The target is a phage integrase N-terminal SAM-like domain-containing protein from Bacillus.

Target sequence, possibly a single domain of the protein: MNFKTWLKNEGKREQTIQVYVRSVRQFMEWLQISHERNWNPDEISAKVIHEWIHHMQTIEKVAKPTINKRIASLKVYWSYLIEQCISQPKNGSFQS

Starting nanobody, numbered sequentially along the chain: EVQLVESGGGLVQAGGSLRLSCVASGIELEDSFLAWYRQPPGNERDWVATIGLDGATYADSVKGRFTVSRDNAKNTLYLQMNSLEPEDTATYYCWDELDNIWGQGTLVTVSS

This is the structural model for those sequences.
Amino acid sequence: MNFKTWLKNEGKREQTIQVYVRSVRQFMEWLQISHERNWNPDEISAKVIHEWIHHMQTIEKVAKPTINKRIASLKVYWSYLIEQCISQPKNGSFQS
Amino acid sequence: EVQLVESGGGLVQAGGSLRLSCVASGIELEDSFLAWYRQPPGNERDWVATIGLDGATYADSVKGRFTVSRDNAKNTLYLQMNSLEPEDTATYYCWDELDNIWGQGTLVTVSS
Repeated sequence: MNFKTWLKNEGKREQTIQVYVRSVRQFMEWLQISHERNWNPDEISAKVIHEWIHHMQTIEKVAKPTINKRIASLKVYWSYLIEQCISQPKNGSFQS
Repeated sequence: EVQLVESGGGLVQAGGSLRLSCVASGIELEDSFLAWYRQPPGNERDWVATIGLDGATYADSVKGRFTVSRDNAKNTLYLQMNSLEPEDTATYYCWDELDNIWGQGTLVTVSS
């Protein structure tokens, strides 16, 4: 089940779904630019999240409320990944 | 349901070119985060290229030889592979990283 459909099944409104999907894409694009595509959802650390927050604050000049929404979106995305890992976890894209 | 289907693989001589396609159904490319990966025989999957909102990024081993692009009207991601080398021999996969959905793969064999 894809993330957008999962959010609909969780009862999220369309506008909220758009924010969540966009925020996760922004994180993945930042990882692509900043880290050689070695990300693994199970291995994302607090250090990586703090690096992204710092980048948004200092380079992109993103307002704090927007940063907080993006971080909240990542937490929701992690819940989705945990549910997917129960059924079929995948981390072979970077290591195996 | 969401599917990714790769095509365009085959046998090619070193120095040749191939164009791979990844057709998505059940998702829109803008709602996902797609990448090309490859798995050489007997090895793990390696990242090849990703296309984002602001452009594409490439693994160092393919920079200048491979180009990723997309056609939103056809819901298709492309990988143009030029100056192919035997080391490029692999099964090529398209991956929706956001949703953790893989295609079936398409085999590319580069002979010397």

All structures and binding effects here are model predictions, and experiments might show something different.

The first mutant carries D54T in the binder's CDR2, where D54 lies close to another negative charge, the target's helical E29. Compared with the starting nanobody, its predicted binding is far better. T54 hydrogen-bonds to E29 through both backbone and side chain, so a likely repulsion has given way to an attraction. This mutant becomes the working design.

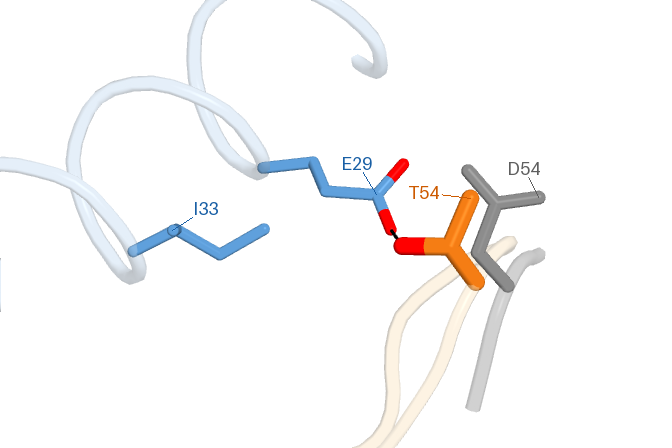
D54T beside the target's E29 and I33, with the old side chain in gray, the new one in orange and target residues in blue. These views use one predicted model apiece and draw its polar contacts as dashes; a bond that most other predictions lack is treated as absent in the text.

Next comes F33Y/D99N. In CDR1, F33 rests against the target's M28 and E29, while D99 in CDR3 touches the target's N2 and hydrogen-bonds to the backbone of F3. Were the binder to take on both edits, the expected result would be an improvement in binding. Y33 and N99 preserve those contacts, and the binder's E97 gains contact with the target's M28 and W39, including a hydrogen bond to the W39 backbone. CDR3 may be seated better, though neither edit can be credited alone. Both enter the working design.

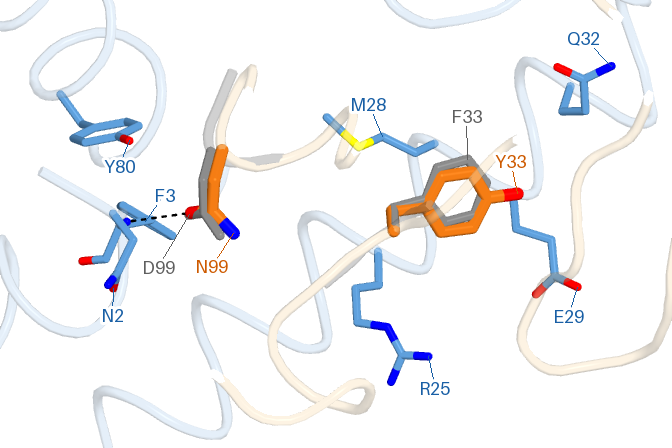
F33Y/D99N with the target's N2, F3, M28, E29 and neighboring residues.

L98F alters a CDR3 leucine that nestles among the target's F3, V24, R25, M28 and Y77, with its backbone hydrogen-bonded to Y77. Swap in phenylalanine and the nanobody ends up a far weaker binder in the prediction. The mutant cannot be placed reliably on the target. This largely hydrophobic pocket probably has a shape that suits leucine and cannot accommodate a larger, rigid ring, so L98 stays.

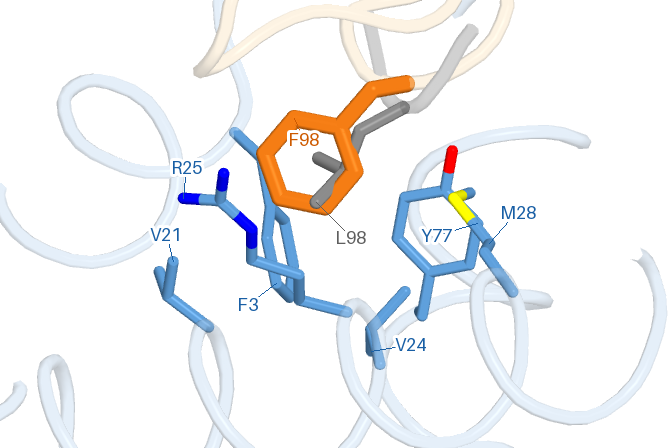
L98F among the target's F3, V21, V24, R25, M28 and Y77.

D31Q replaces the CDR1 aspartate that forms a salt bridge with the target's K4. Predicted affinity following this edit decreases relative to the working design. Q31 still touches K4, but a neutral amide cannot form the salt bridge, which is the likely cost. The binder's E97 also loses touch with the target's N38. The aspartate is retained.

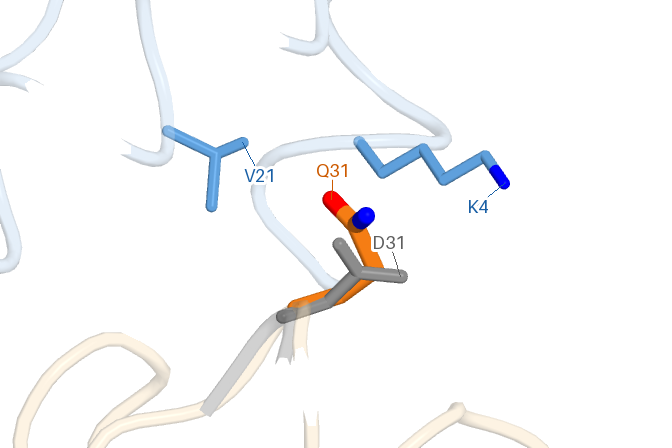
D31Q next to the target's K4 and V21.

In S32G/E97D, the binder's S32 starts out with a backbone hydrogen bond to the target's R25, and E97 lies against the target's M28, N38 and W39, bonding to the W39 backbone. Of the working design and this mutant, the better predicted binder is the working design, by a wide margin. No dependable binding arrangement emerges for the mutant. Glycine may loosen CDR1, or the shorter aspartate may sit poorly by the target's loop, but the effects cannot be separated. Both edits are dropped.

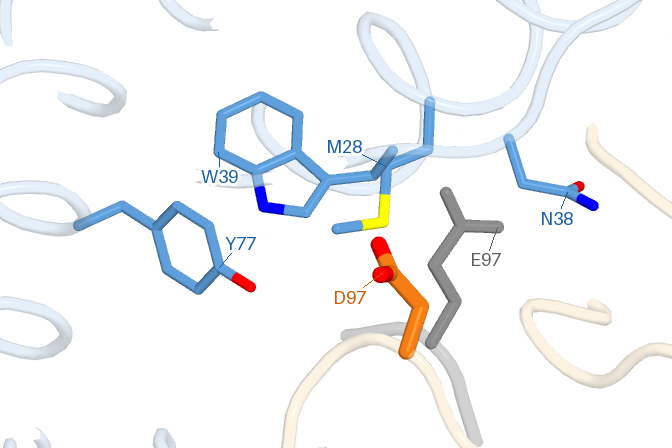
E97D, overlaid on the earlier design's pose, with the target's M28, N38, W39 and Y77.

E30N/T50S/G52Y spans CDR1 and CDR2. The backbone of E30 hydrogen-bonds to the target's R25, T50 grazes the target's Q32 and N38, and G52 only brushes E29. Set against the working design, the mutant's modelled binding is far worse. Y52 does reach the target's E29 and I33, but N30 lacks the bond to R25, S50 makes little contact, and the binder's L53 and T54 lose their hydrogen bonds to E29. The added bulk plausibly displaces CDR2, though any of the edits could contribute. None is kept.

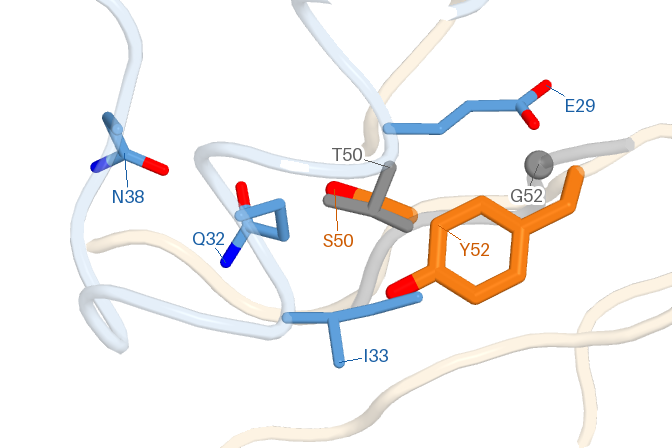
G52Y and T50S facing the target's E29, Q32, I33 and N38.

T54H returns to the binder's threonine that touches and hydrogen-bonds to the target's E29. With histidine there, no real change in binding would be expected. H54 makes the same kinds of contact as T54. The earlier gain therefore probably came from replacing an acid with a hydrogen-bond donor, more than from threonine's particular shape. The working design keeps T54.

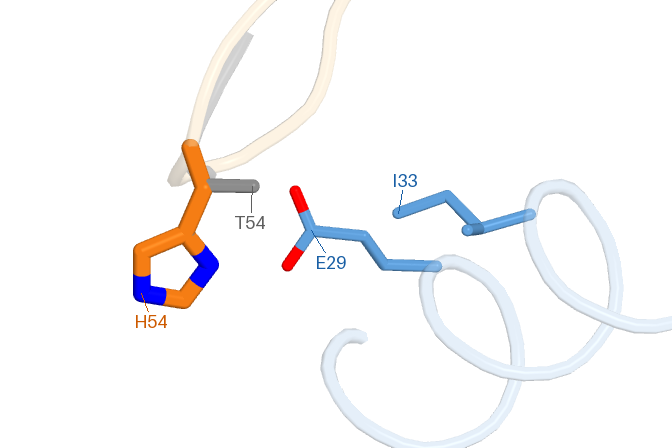
T54H alongside the target's E29 and I33.

E97Y/L98I changes adjacent CDR3 residues: E97, which bonds to the target's W39 backbone, and L98, which fills the pocket beside the target's Y77. Make both swaps and the nanobody comes out a weaker predicted binder. Y97 contacts the target's M28, Q32 and W39 without that hydrogen bond. I98 keeps its backbone bond to Y77 but no longer fits snugly against M28 or Y77, perhaps because isoleucine branches closer to the backbone. Either loss could matter, and the pair is set aside.

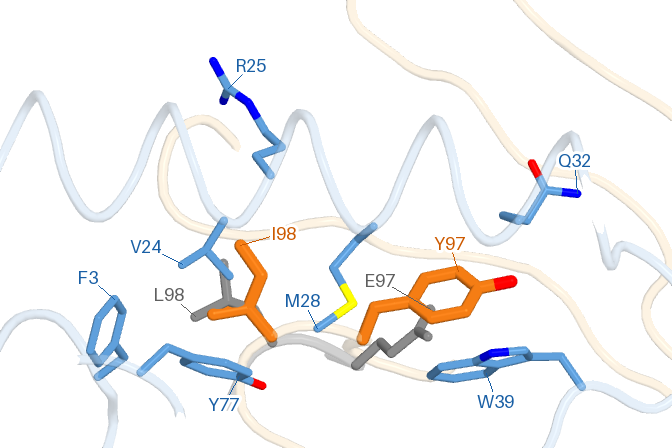
L98I and E97Y with the target's F3, V24, M28, W39, Y77 and nearby residues.

E30Q/W95L edits E30, whose backbone bonds to the target's R25, and W95 in CDR3, which leans on the target's N38. Computed affinity is essentially maintained. Q30 keeps the backbone bond, suggesting that the charge here is dispensable. L95 has no lasting contact with the target, and the binder's E97 loses its hold on M28 and the W39 backbone. Meanwhile the framework residue W47 picks up the target's N38, which may compensate. The working design is unchanged.

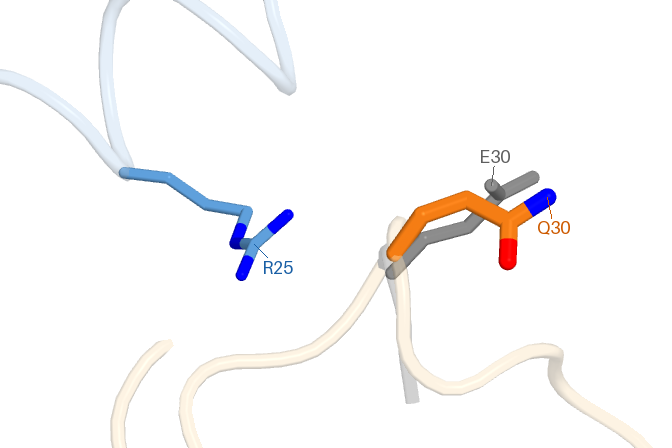
E30Q near the target's R25.

D31K puts a lysine in place of the binder's aspartate that pairs with the target's K4. Between the working design and this mutant, the prediction strongly favors the working design. The mutant has no convincing docked position, probably because a positive charge now faces K4. Together with D31Q, this suggests a clear order at this position: negative is best, neutral is worse and positive is worse still. D31 remains.

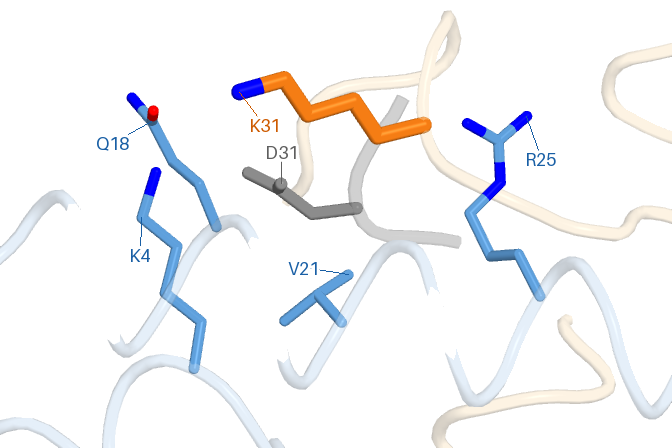
D31K, overlaid on the earlier design's pose, with the target's K4, Q18, V21 and R25.

E97S shortens the CDR3 side chain that lies along the target's M28, N38 and W39. Its predicted binding is judged about equivalent to that of the working design. S97 only skims these residues, and contacts shift elsewhere. The binder's Y33 gains a hydrogen bond to the target's E29, its W47 moves from the target's Q32 to E36 and R37, and its Y37 loses a bond to N38. The gains seem to offset the losses, so glutamate appears inessential here, although the edit is not adopted.

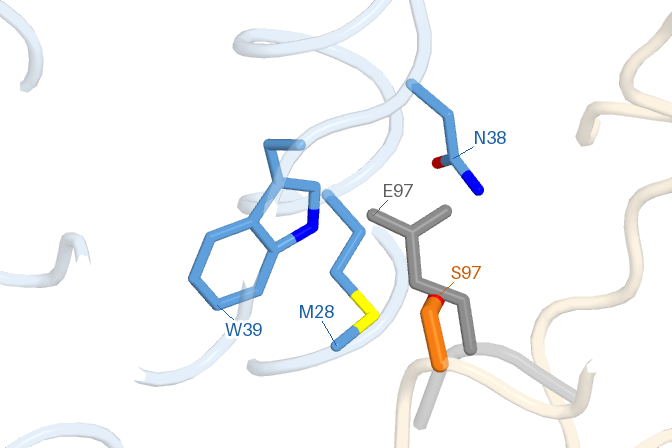
E97S by the target's M28, N38 and W39.

L29I/T54S/E97Y touches every CDR. The binder's L29 makes only glancing contact with the target's R25, T54 bonds to the target's E29, and E97 bonds to the W39 backbone. Taking on these edits would bring a large predicted loss of binding. The resulting complex is too uncertain for its contacts to explain why. Y97 has now appeared in two weaker mutants, but never alone, so it is only a suspect. The working design stands.

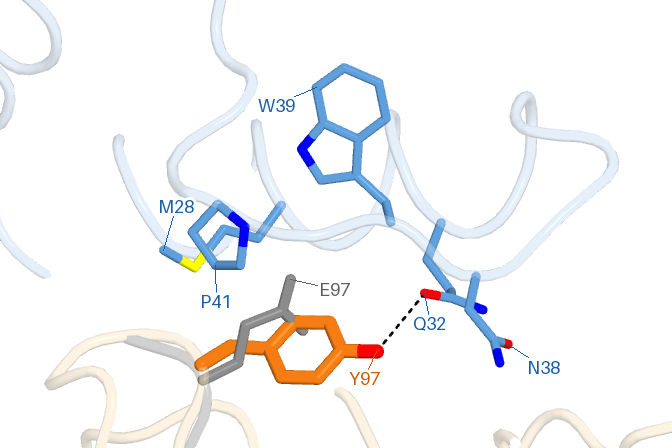
E97Y with the target's M28, Q32, N38, W39 and P41.

G52H/L53R/E97K combines edits in CDR2 and CDR3. G52 scarcely reaches the target's E29, L53 lies against the target's R25, Q26 and E29 with a backbone bond to E29, and E97 bonds to the W39 backbone. Swap these in and the nanobody ends up a stronger binder, as modelled. H52 meets the target's E29 and I33, R53 keeps only the backbone bond, and K97 bonds to the W39 backbone while lying along W39 and P41.

Elsewhere, the binder's Y33 gains a bond to the target's M28 backbone and contact with W39, and its R70 no longer sits near the like-charged R25, although T54 loosens its hold on E29. Added positive charge may suit the target's acidic E29 and E36, but no new salt bridge appears and no single edit can claim the gain. All three join the working design.

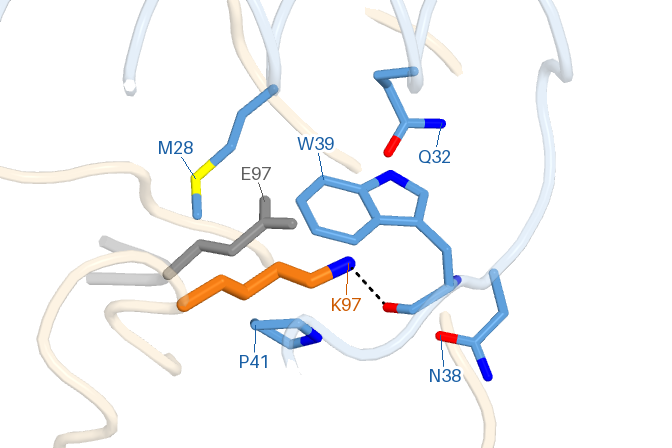
E97K with the target's M28, Q32, N38, W39 and P41.

Y33T replaces the CDR1 tyrosine that now covers the target's M28, E29 and W39 and bonds to the M28 backbone. Predicted affinity falls sharply relative to the working design. T33 makes only faint contact, and the binder's R53 ends up against the target's like-charged R25. The binder's W47 and W95 also lose contact with the target's R37 and P41, respectively. Threonine offers a hydroxyl but probably lacks the reach and surface of an aromatic ring, so Y33 is kept.

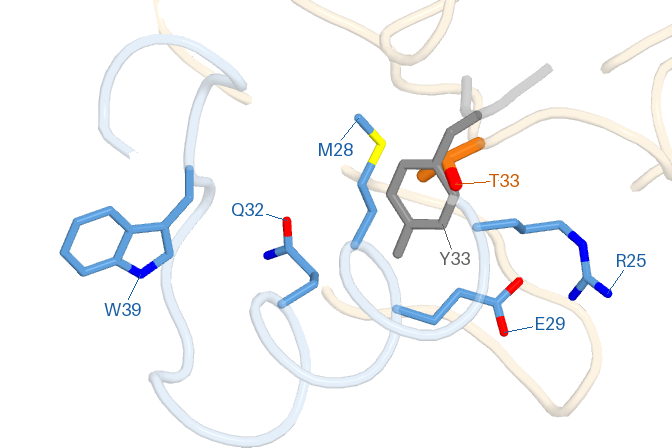
Y33T facing the target's R25, M28, E29, Q32 and W39.

T57R/L98P edits T57 in CDR2, which hydrogen-bonds to the target's Q32, and the pocket-filling L98. Of the two designs, the working design is much the better predicted binder. The mutant yields no trustworthy placement on the target. Proline would constrain the CDR3 backbone and probably fill the pocket poorly, while a long arginine could crowd Q32. Either might be responsible, and neither is carried forward.

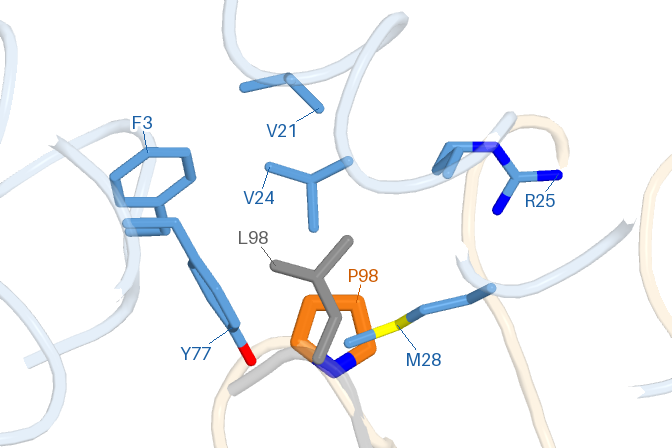
L98P, overlaid on the earlier design's pose, among the target's F3, V21, V24, R25, M28 and Y77.

I27P/D31M alters CDR1, where I27 touches the target's N2 and D31 pairs with K4. Weighed against the working design, its computed binding is far worse, and how it would sit on the target is unresolved. Methionine cannot make the salt bridge, in keeping with the other losses at position 31, and proline may also distort the loop. Both edits are discarded.

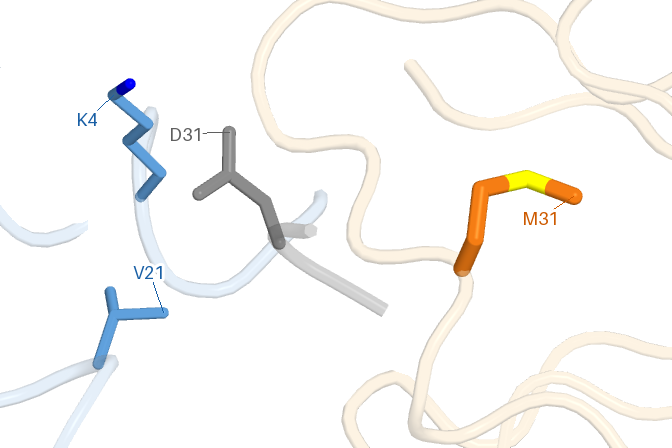
D31M, overlaid on the earlier design's pose, near the target's K4 and V21.

The best design overall carries F33Y/G52H/L53R/D54T/E97K/D99N. It is predicted to bind far better than the starting nanobody, with a confidently modelled interface.

Final sequence: EVQLVESGGGLVQAGGSLRLSCVASGIELEDSYLAWYRQPPGNERDWVATIHRTGATYADSVKGRFTVSRDNAKNTLYLQMNSLEPEDTATYYCWDKLNNIWGQGTLVTVSS

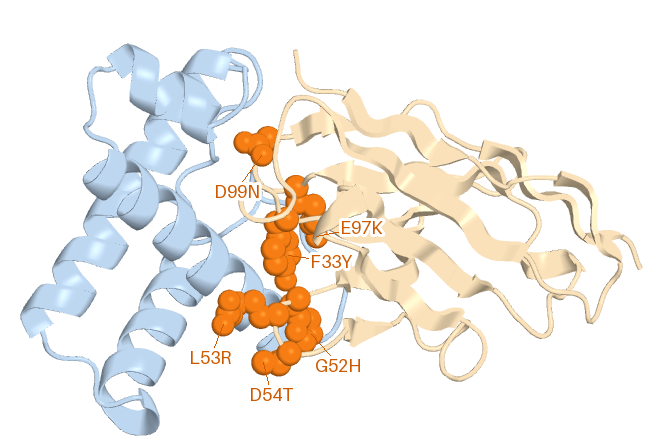
The final complex, with the target in pale blue, the binder in pale orange and side chains that differ from the start as orange spheres.

Against this target, the predictions favor an acid at binder position 31 to meet the target's K4, a large aromatic at 33 to cover M28, E29 and W39, and leucine at 98 for the pocket around F3, V24, M28 and Y77. Near the target's E29, they favor a non-acidic hydrogen-bond donor at 54, with threonine and histidine performing alike. Position 97 is more permissive: serine matches glutamate, and lysine is part of the best combination, along with H52 and R53. Supporting hydrogen bonds run from the backbones of binder residues 30 and 32 to the target's R25, from T50 and T57 to Q32, and from N99 to the F3 backbone.

The predictions argue against placing like charges beside the target's K4 or E29, neutralizing position 31, shrinking position 33, or putting a bulky ring at 98. Extra contact at one position is unlikely to help if it comes at the expense of the hydrogen bonds around it.